# Mutations in a minibinder against a Sporosarcina group-specific protein

Target, a group-specific protein from Sporosarcina or one domain of it: MYDPTVFENLKVAFENHMYDMDNLEQAIHITNRTDQLDLAVMARSFTVQFSKVGYPSVLVDLTLDSSLRELADEILETEGANPGCMLSLLVHTTVQDVDAECKKIKNIVFEVWENDIDCTQTLSFGHEQTEPGFLNRVHIRFKPKVTEEHMGEIGLFLESVLEMMERIGEVS

Starting 72-residue minibinder: GEPVEITLDQALALIREEAAKLRSDPSDEEVRRLRDHIERVVRRNGRQGPIHVIREPPDLILAVMQTGEDLR

Predicted complex (target, then binder):
Amino acid sequence: MYDPTVFENLKVAFENHMYDMDNLEQAIHITNRTDQLDLAVMARSFTVQFSKVGYPSVLVDLTLDSSLRELADEILETEGANPGCMLSLLVHTTVQDVDAECKKIKNIVFEVWENDIDCTQTLSFGHEQTEPGFLNRVHIRFKPKVTEEHMGEIGLFLESVLEMMERIGEVS
Amino acid sequence: GEPVEITLDQALALIREEAAKLRSDPSDEEVRRLRDHIERVVRRNGRQGPIHVIREPPDLILAVMQTGEDLR
């Protein structure tokens, strides 16, 4: 068996936790899984899309990204390198009262993760749409990279994601 | 563009072409080690599902995409 990279080990760890939450705990529904490689820049991206049971209006993409620099540092054993991944969440939900509900969503997200994140919200609607409301894409980027030192924390992190999804689902 | 399904051999050829473009950073030996690693990743992922190419210049993406039903 080859010695997998940090990206591969983290991917497997997140994936195993999430499949257990789906299959064994029945706490989430996984709807999509994508493993990508951008050949123009030799970057890896792994995404699992899921919803929390009981809150189908809130859908989350959890993404791990690794750049060429991170991969090269690990494969080439660059001295002083601490290889890791960038972690992000993309929350898909719907808002009706933009000012009130986007503010509540921002407050929820920052209460869960405080200063470890950047958060943006992008609203959209269909030109021919007859129903009221806006699609809201909440992009959460975690500032610290994730390394193998965080392996023991994945379970608690995912519980925090589920707390966020529940609270966002209750905003409307 | 839209994702297009390709064979493993086609994916490996694309990897080799794109790796050749990276000569200036990292070095040539480093490029070979990175290419070999990427080829191993694509071979492994290709056993899990069909490989698609997505061409959105300047990006050239290889992806294995699976729905929740396919994963169960």

The site had two parts. The binder's second strand paired with the target's backbone from Arg33 to Leu39, while its two helices covered a hydrophobic surface that included target Leu37, Leu39, Met42, Leu71, Ala72, Ile75 and Leu76.

Nothing here was measured; all structures and outcomes are predictions. Each mutant was compared with the parent sequence, meaning the best design up to that point.

## H37F + N45M + L60V

Binder His37 lay against target Thr5, Leu71 and Ile75, Asn45 hydrogen-bonded to target Asp35, and Leu60 made backbone bonds to target Asp38 and Leu39. The triple mutant scored below the parent sequence. It docked differently, with Val60 at target His127 and no lasting contact from Phe37 or Met45. No single mutation could be blamed.

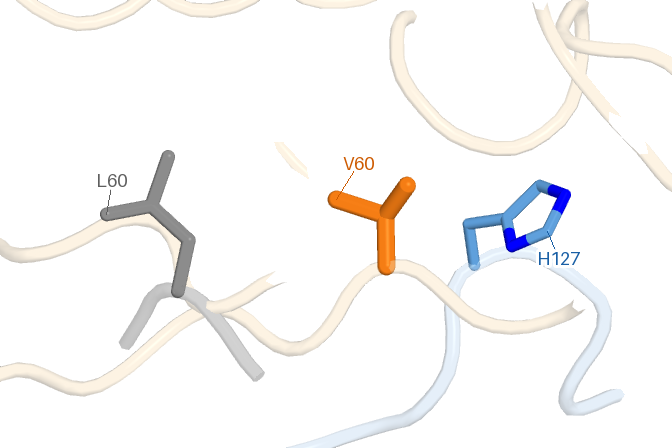
L60V near target His127, with the old binder laid onto the new pose; the old side chain is gray, the new one orange and target residues blue. The close-ups each come from a single predicted structure, whose polar contacts are dashed; the text follows the consensus of the predictions, so the two can differ.

## I15L

Ile15, on the binder's first helix, rested on target Leu39. Predicted affinity increased with leucine, and the mutation was kept. Leu15 reached target Met42 as well as Leu39, so moving the branch outward probably fitted this hydrophobic patch better.

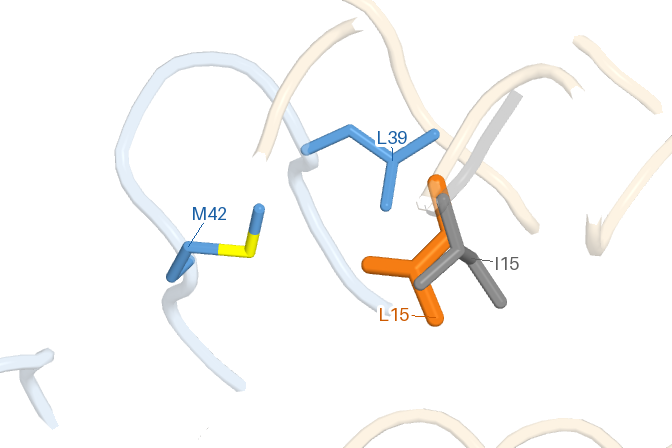
I15L with target Leu39 and Met42.

## L60I

In the binder's pairing strand, Leu60 bonded through its backbone to target Asp38 and Leu39 and packed against the latter. Isoleucine scored about level and was not adopted. The bond to Asp38 went, but the pairing and packing with Leu39 remained, which apparently sufficed.

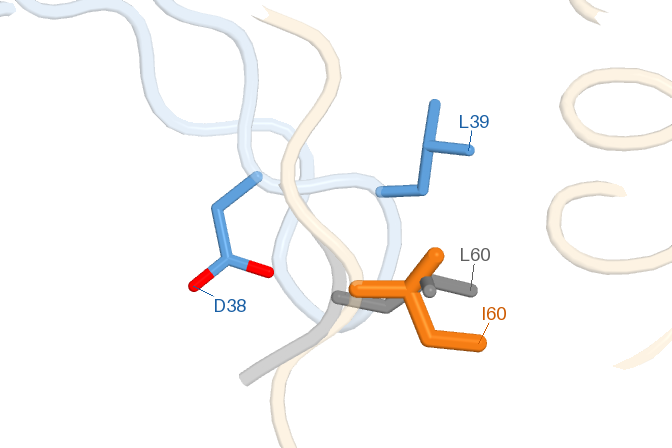
L60I beside target Asp38 and Leu39.

## E30S

Glu30, early in the binder's second helix, leaned on target Leu76. With serine, predicted affinity decreased sharply, and the binder could not be placed reliably. Serine may be too short to cover Leu76 and is less favorable in a helix, though one contact hardly explains so large a loss.

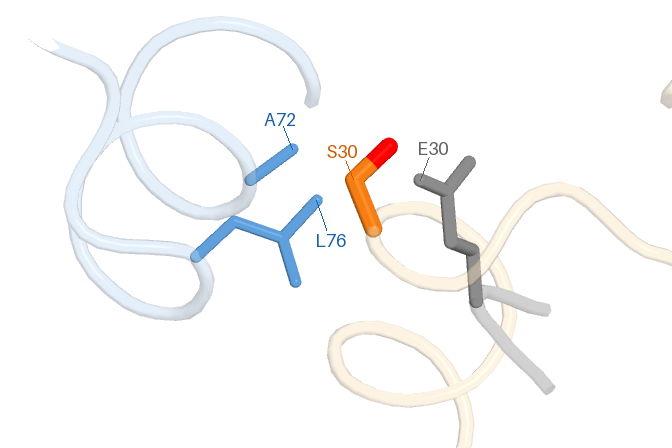
E30S with target Ala72 and Leu76.

## H37V + L60W + G68Q

Binder His37 touched target Leu71 and Ile75, while Leu60 and Gly68 paired with the backbone of target Leu39 and Thr31, respectively. This mutant scored far below the parent sequence. No dependable complex emerged. A β-branched residue in the helix, a bulky indole or the loss of glycine's flexibility could each have contributed.

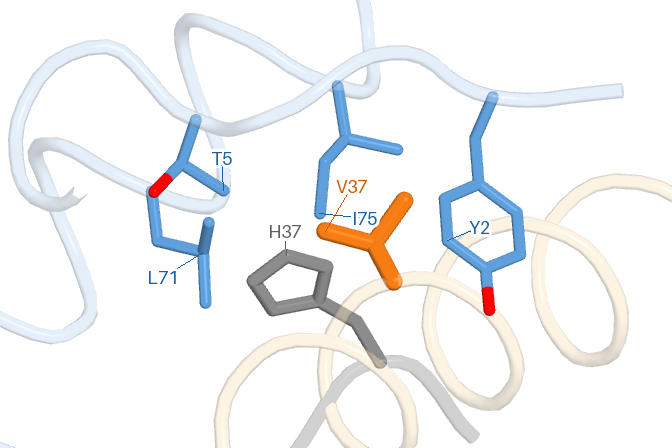
H37V among target Tyr2, Thr5, Leu71 and Ile75.

## I38F

From the binder's second helix, Ile38 pointed at target Leu37, Met42 and Leu71. Phenylalanine brought a large increase in predicted affinity and joined the parent sequence. The ring kept those partners and added target Leu68, probably filling space that isoleucine had left empty. Elsewhere, binder His37 lost target Leu71, and binder Arg44 gained a salt bridge to target Asp3 while nearing the target's own Arg44.

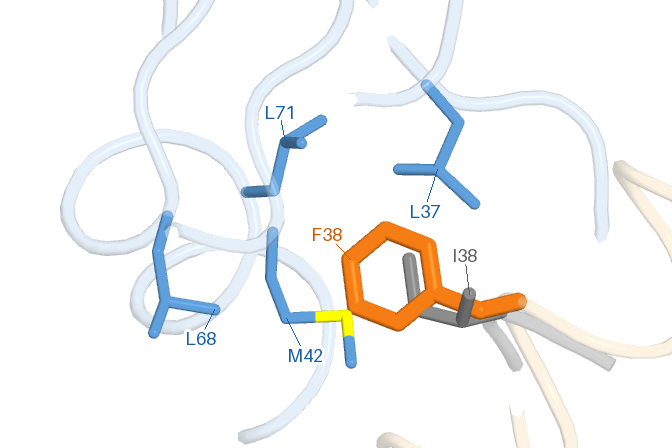
I38F among target Leu37, Met42, Leu68 and Leu71.

## L14R

Leu14, on the binder's first helix, only grazed target Leu39. The arginine mutant scored far below the parent sequence. Arg14 hydrogen-bonded to the backbone of target Ala40, but the binder shifted: its Leu15 and Glu18 left target Leu39, and its Arg44 lost the salt bridge to target Glu8. Accommodating a charge beside the hydrophobic patch seems to have cost more than the new bond returned.

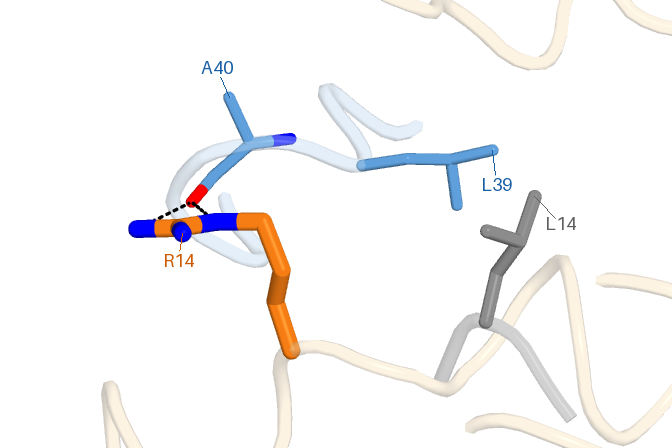
L14R near target Leu39 and Ala40, with the old binder laid onto the new pose.

## N45L

Asn45, on the binder's second helix, hydrogen-bonded to target Asp35. Leucine scored above the parent sequence and was carried forward. It packed against Asp35, while binder Gln48 took over the hydrogen bonding and binder Val41 reached target Leu37. The gain plausibly came from adding packing while leaving the carboxylate a polar partner.

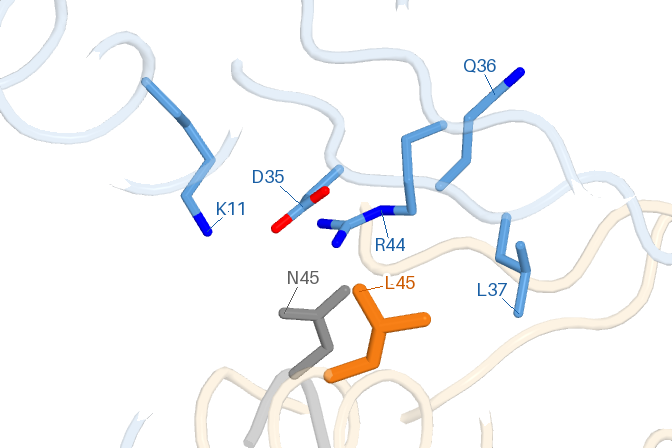
N45L with target Lys11, Asp35, Gln36, Leu37 and Arg44.

## Q66S + L71W + R72Y

Near the binder's C terminus, Gln66 hydrogen-bonded to target Arg33, Leu71 lay against that arginine, and Arg72 formed a salt bridge with target Asp22. Predicted affinity hardly moved, and the parent sequence stayed. Ser66 kept only the backbone pairing, Trp71 brushed Arg33, and both the salt bridge and binder Gly68's bond to target Thr31 disappeared. This end may contribute little, unless the mutations offset one another.

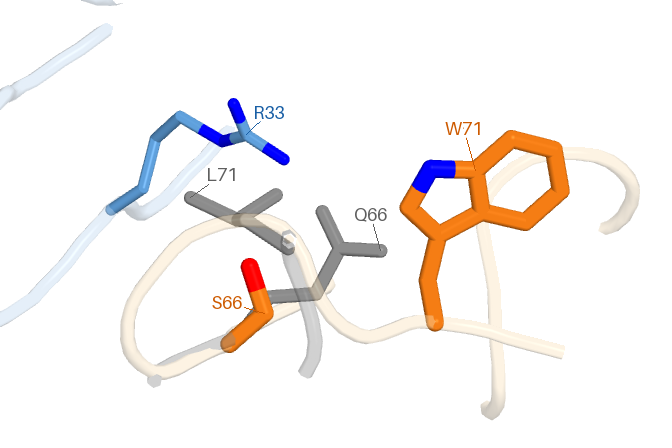
L71W and Q66S around target Arg33, with the old binder laid onto the new pose.

## V64S

Val64, midway along the binder's strand, paired with target Asp35. Serine made no appreciable difference to predicted affinity and was set aside. The same backbone hydrogen bond formed, suggesting that the main chain did the work here.

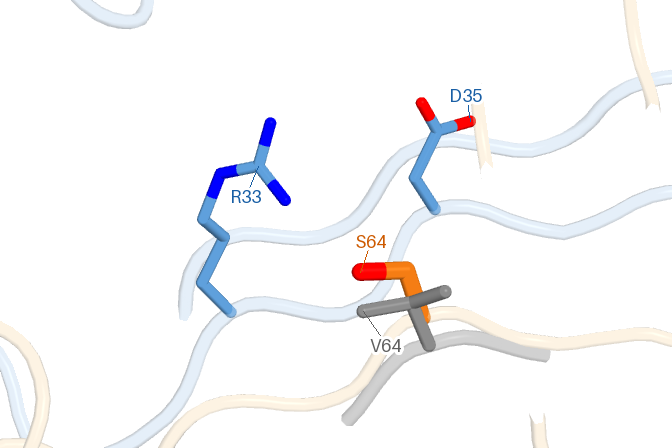
V64S beside target Arg33 and Asp35.

## D25R + P26F + D59S

Binder Asp25 and Pro26, where the first helix runs into a loop, had no persistent target contacts; Asp59 in the strand sat against the like-charged target Asp38. Together the mutations increased predicted affinity, and all three were retained. Phe26 covered target Ala72 and Leu76, Ser59 hydrogen-bonded to Asp38, and Arg25 merely skimmed target Leu68. Added hydrophobic burial and relief of repulsion were both plausible causes, but neither was tested alone.

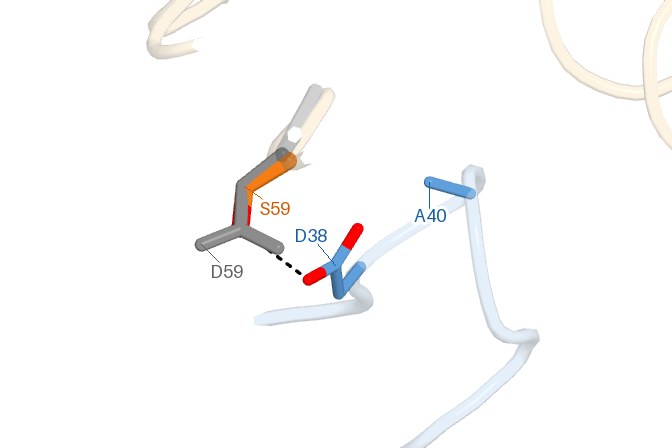
D59S with target Asp38 and Ala40.

## L60F

Binder Leu60 still held target Asp38 and Leu39 through its backbone and packed against Leu39. The phenylalanine mutant scored alongside the parent sequence, which was retained. Phe60 reproduced those contacts, so the larger ring apparently found nothing more to cover. Binder Ser59 lost its bond to Asp38, while binder Arg44 gained a salt bridge to target Asp3.

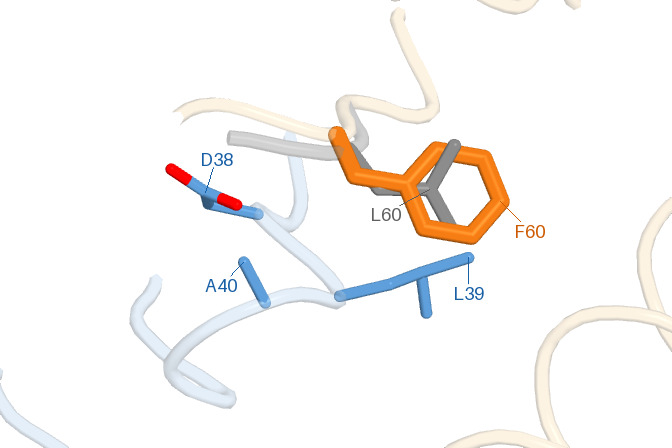
L60F with target Asp38, Leu39 and Ala40.

## S59K

Binder Ser59 hydrogen-bonded to target Asp38. Lysine left predicted affinity essentially unchanged and was not kept. It lay against Asp38 without forming a salt bridge, so the serine's hydrogen bond appeared replaceable.

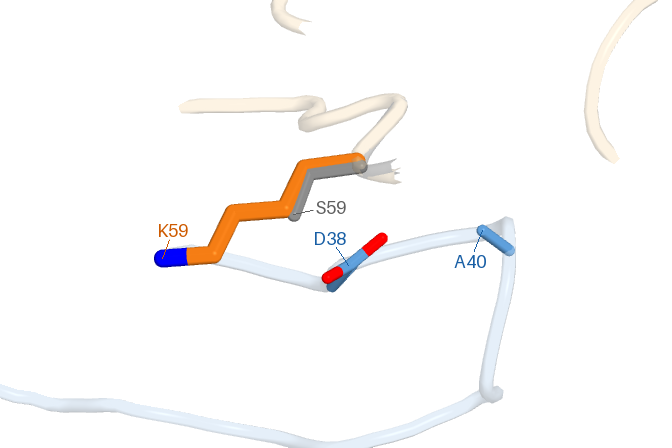
S59K near target Asp38 and Ala40.

## L15M

Binder Leu15 spanned target Leu39 and Met42. Methionine scored about the same, and leucine stayed. Met15 touched only Leu39, as the original isoleucine had, so the Met42 contact alone may not explain leucine's earlier advantage.

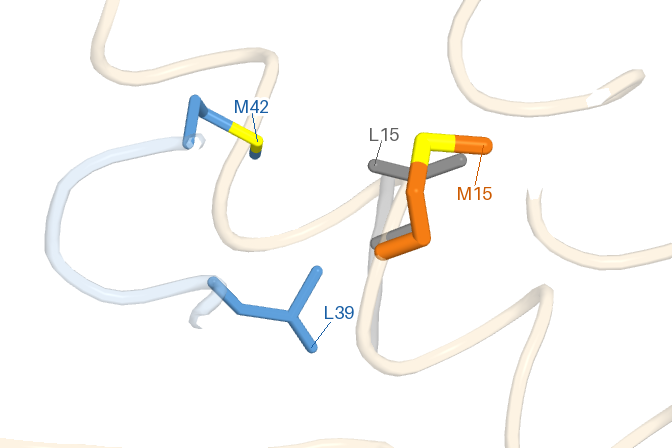
L15M with target Leu39 and Met42.

## V64L

Binder Val64 met target Asp35 backbone to backbone. Predicted affinity held steady with leucine, which was not taken forward. The pairing survived, as it had with serine, although binder Gln48 lost its bonds to target Arg33 and Asp35, and binder Met65 left target Thr34. Those contacts thus seemed dispensable.

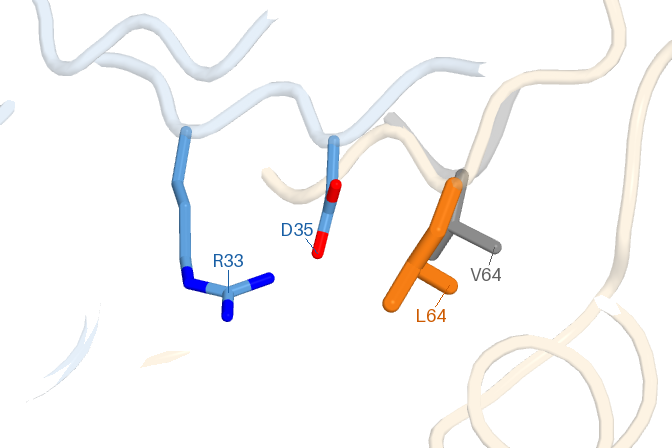
V64L beside target Arg33 and Asp35.

## R72L

The binder's last residue, Arg72, made a salt bridge with target Asp22 and a hydrogen bond to target His29. The mutant scored on a par with the parent sequence and did not replace it. Leu72 had no stable partner. Polar contacts at a chain end probably gain little over contacts with water.

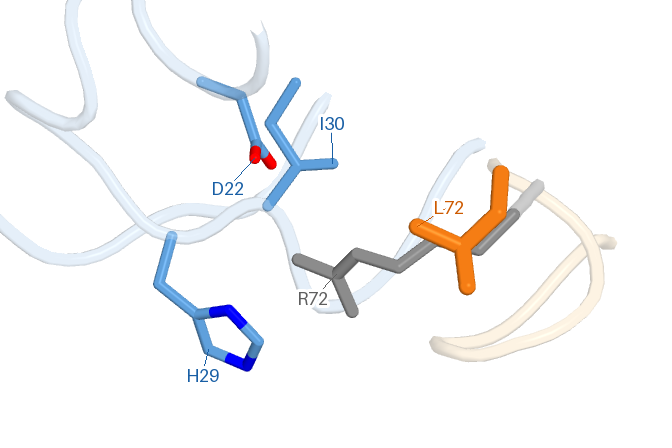
R72L near target Asp22, His29 and Ile30.

## A63G

Ala63, in the binder's strand, lightly touched target Thr34, Asp35 and Gln36. With glycine, predicted affinity was much the same, and alanine remained. Gly63 still grazed Asp35 and Gln36, suggesting that the methyl group added little.

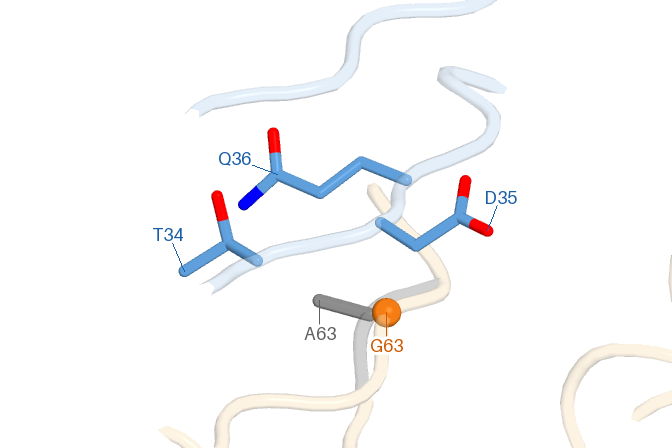
A63G with target Thr34, Asp35 and Gln36.

## The final design and what the target wants

The best design carried I15L + D25R + P26F + I38F + N45L + D59S. It scored far above the start, with a confidently predicted interface.

Final sequence: GEPVEITLDQALALLREEAAKLRSRFSDEEVRRLRDHFERVVRRLGRQGPIHVIREPPSLILAVMQTGEDLR

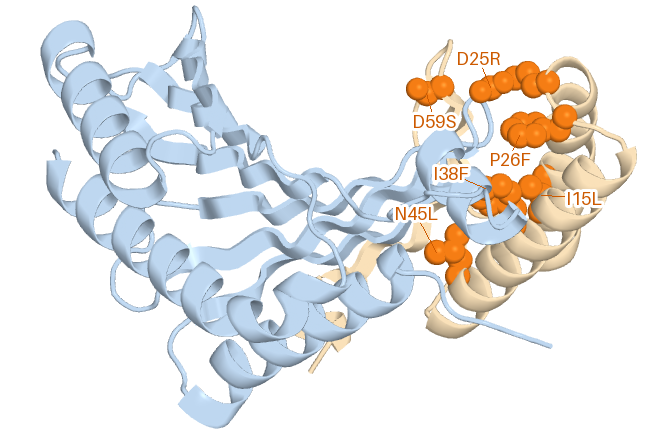
The final complex, with the target pale blue, the binder pale orange and side chains that differ from the start as orange spheres.

The predictions favored a binder strand paired through positions 60, 62, 64 and 66 with target Leu39, Leu37, Asp35 and Arg33. Side chains mattered less there: leucine, isoleucine and phenylalanine all served at 60, and valine, serine and leucine at 64.

The clearest gains came from hydrophobic residues on the binder's helices: above all phenylalanine at 38, against target Leu37, Met42, Leu68 and Leu71, then leucines at 15 and 45. Binder Phe26 over target Ala72 and Leu76, and a non-acidic residue at 59 facing target Asp38, were favored as part of a combination with Arg25.

The predictions argued against arginine at binder position 14, beside target Leu39, and against shortening binder Glu30 to serine. Both triple mutants that replaced binder His37 also fared poorly, though its role was not isolated. Changes to the binder's C-terminal side chains offered no predicted benefit.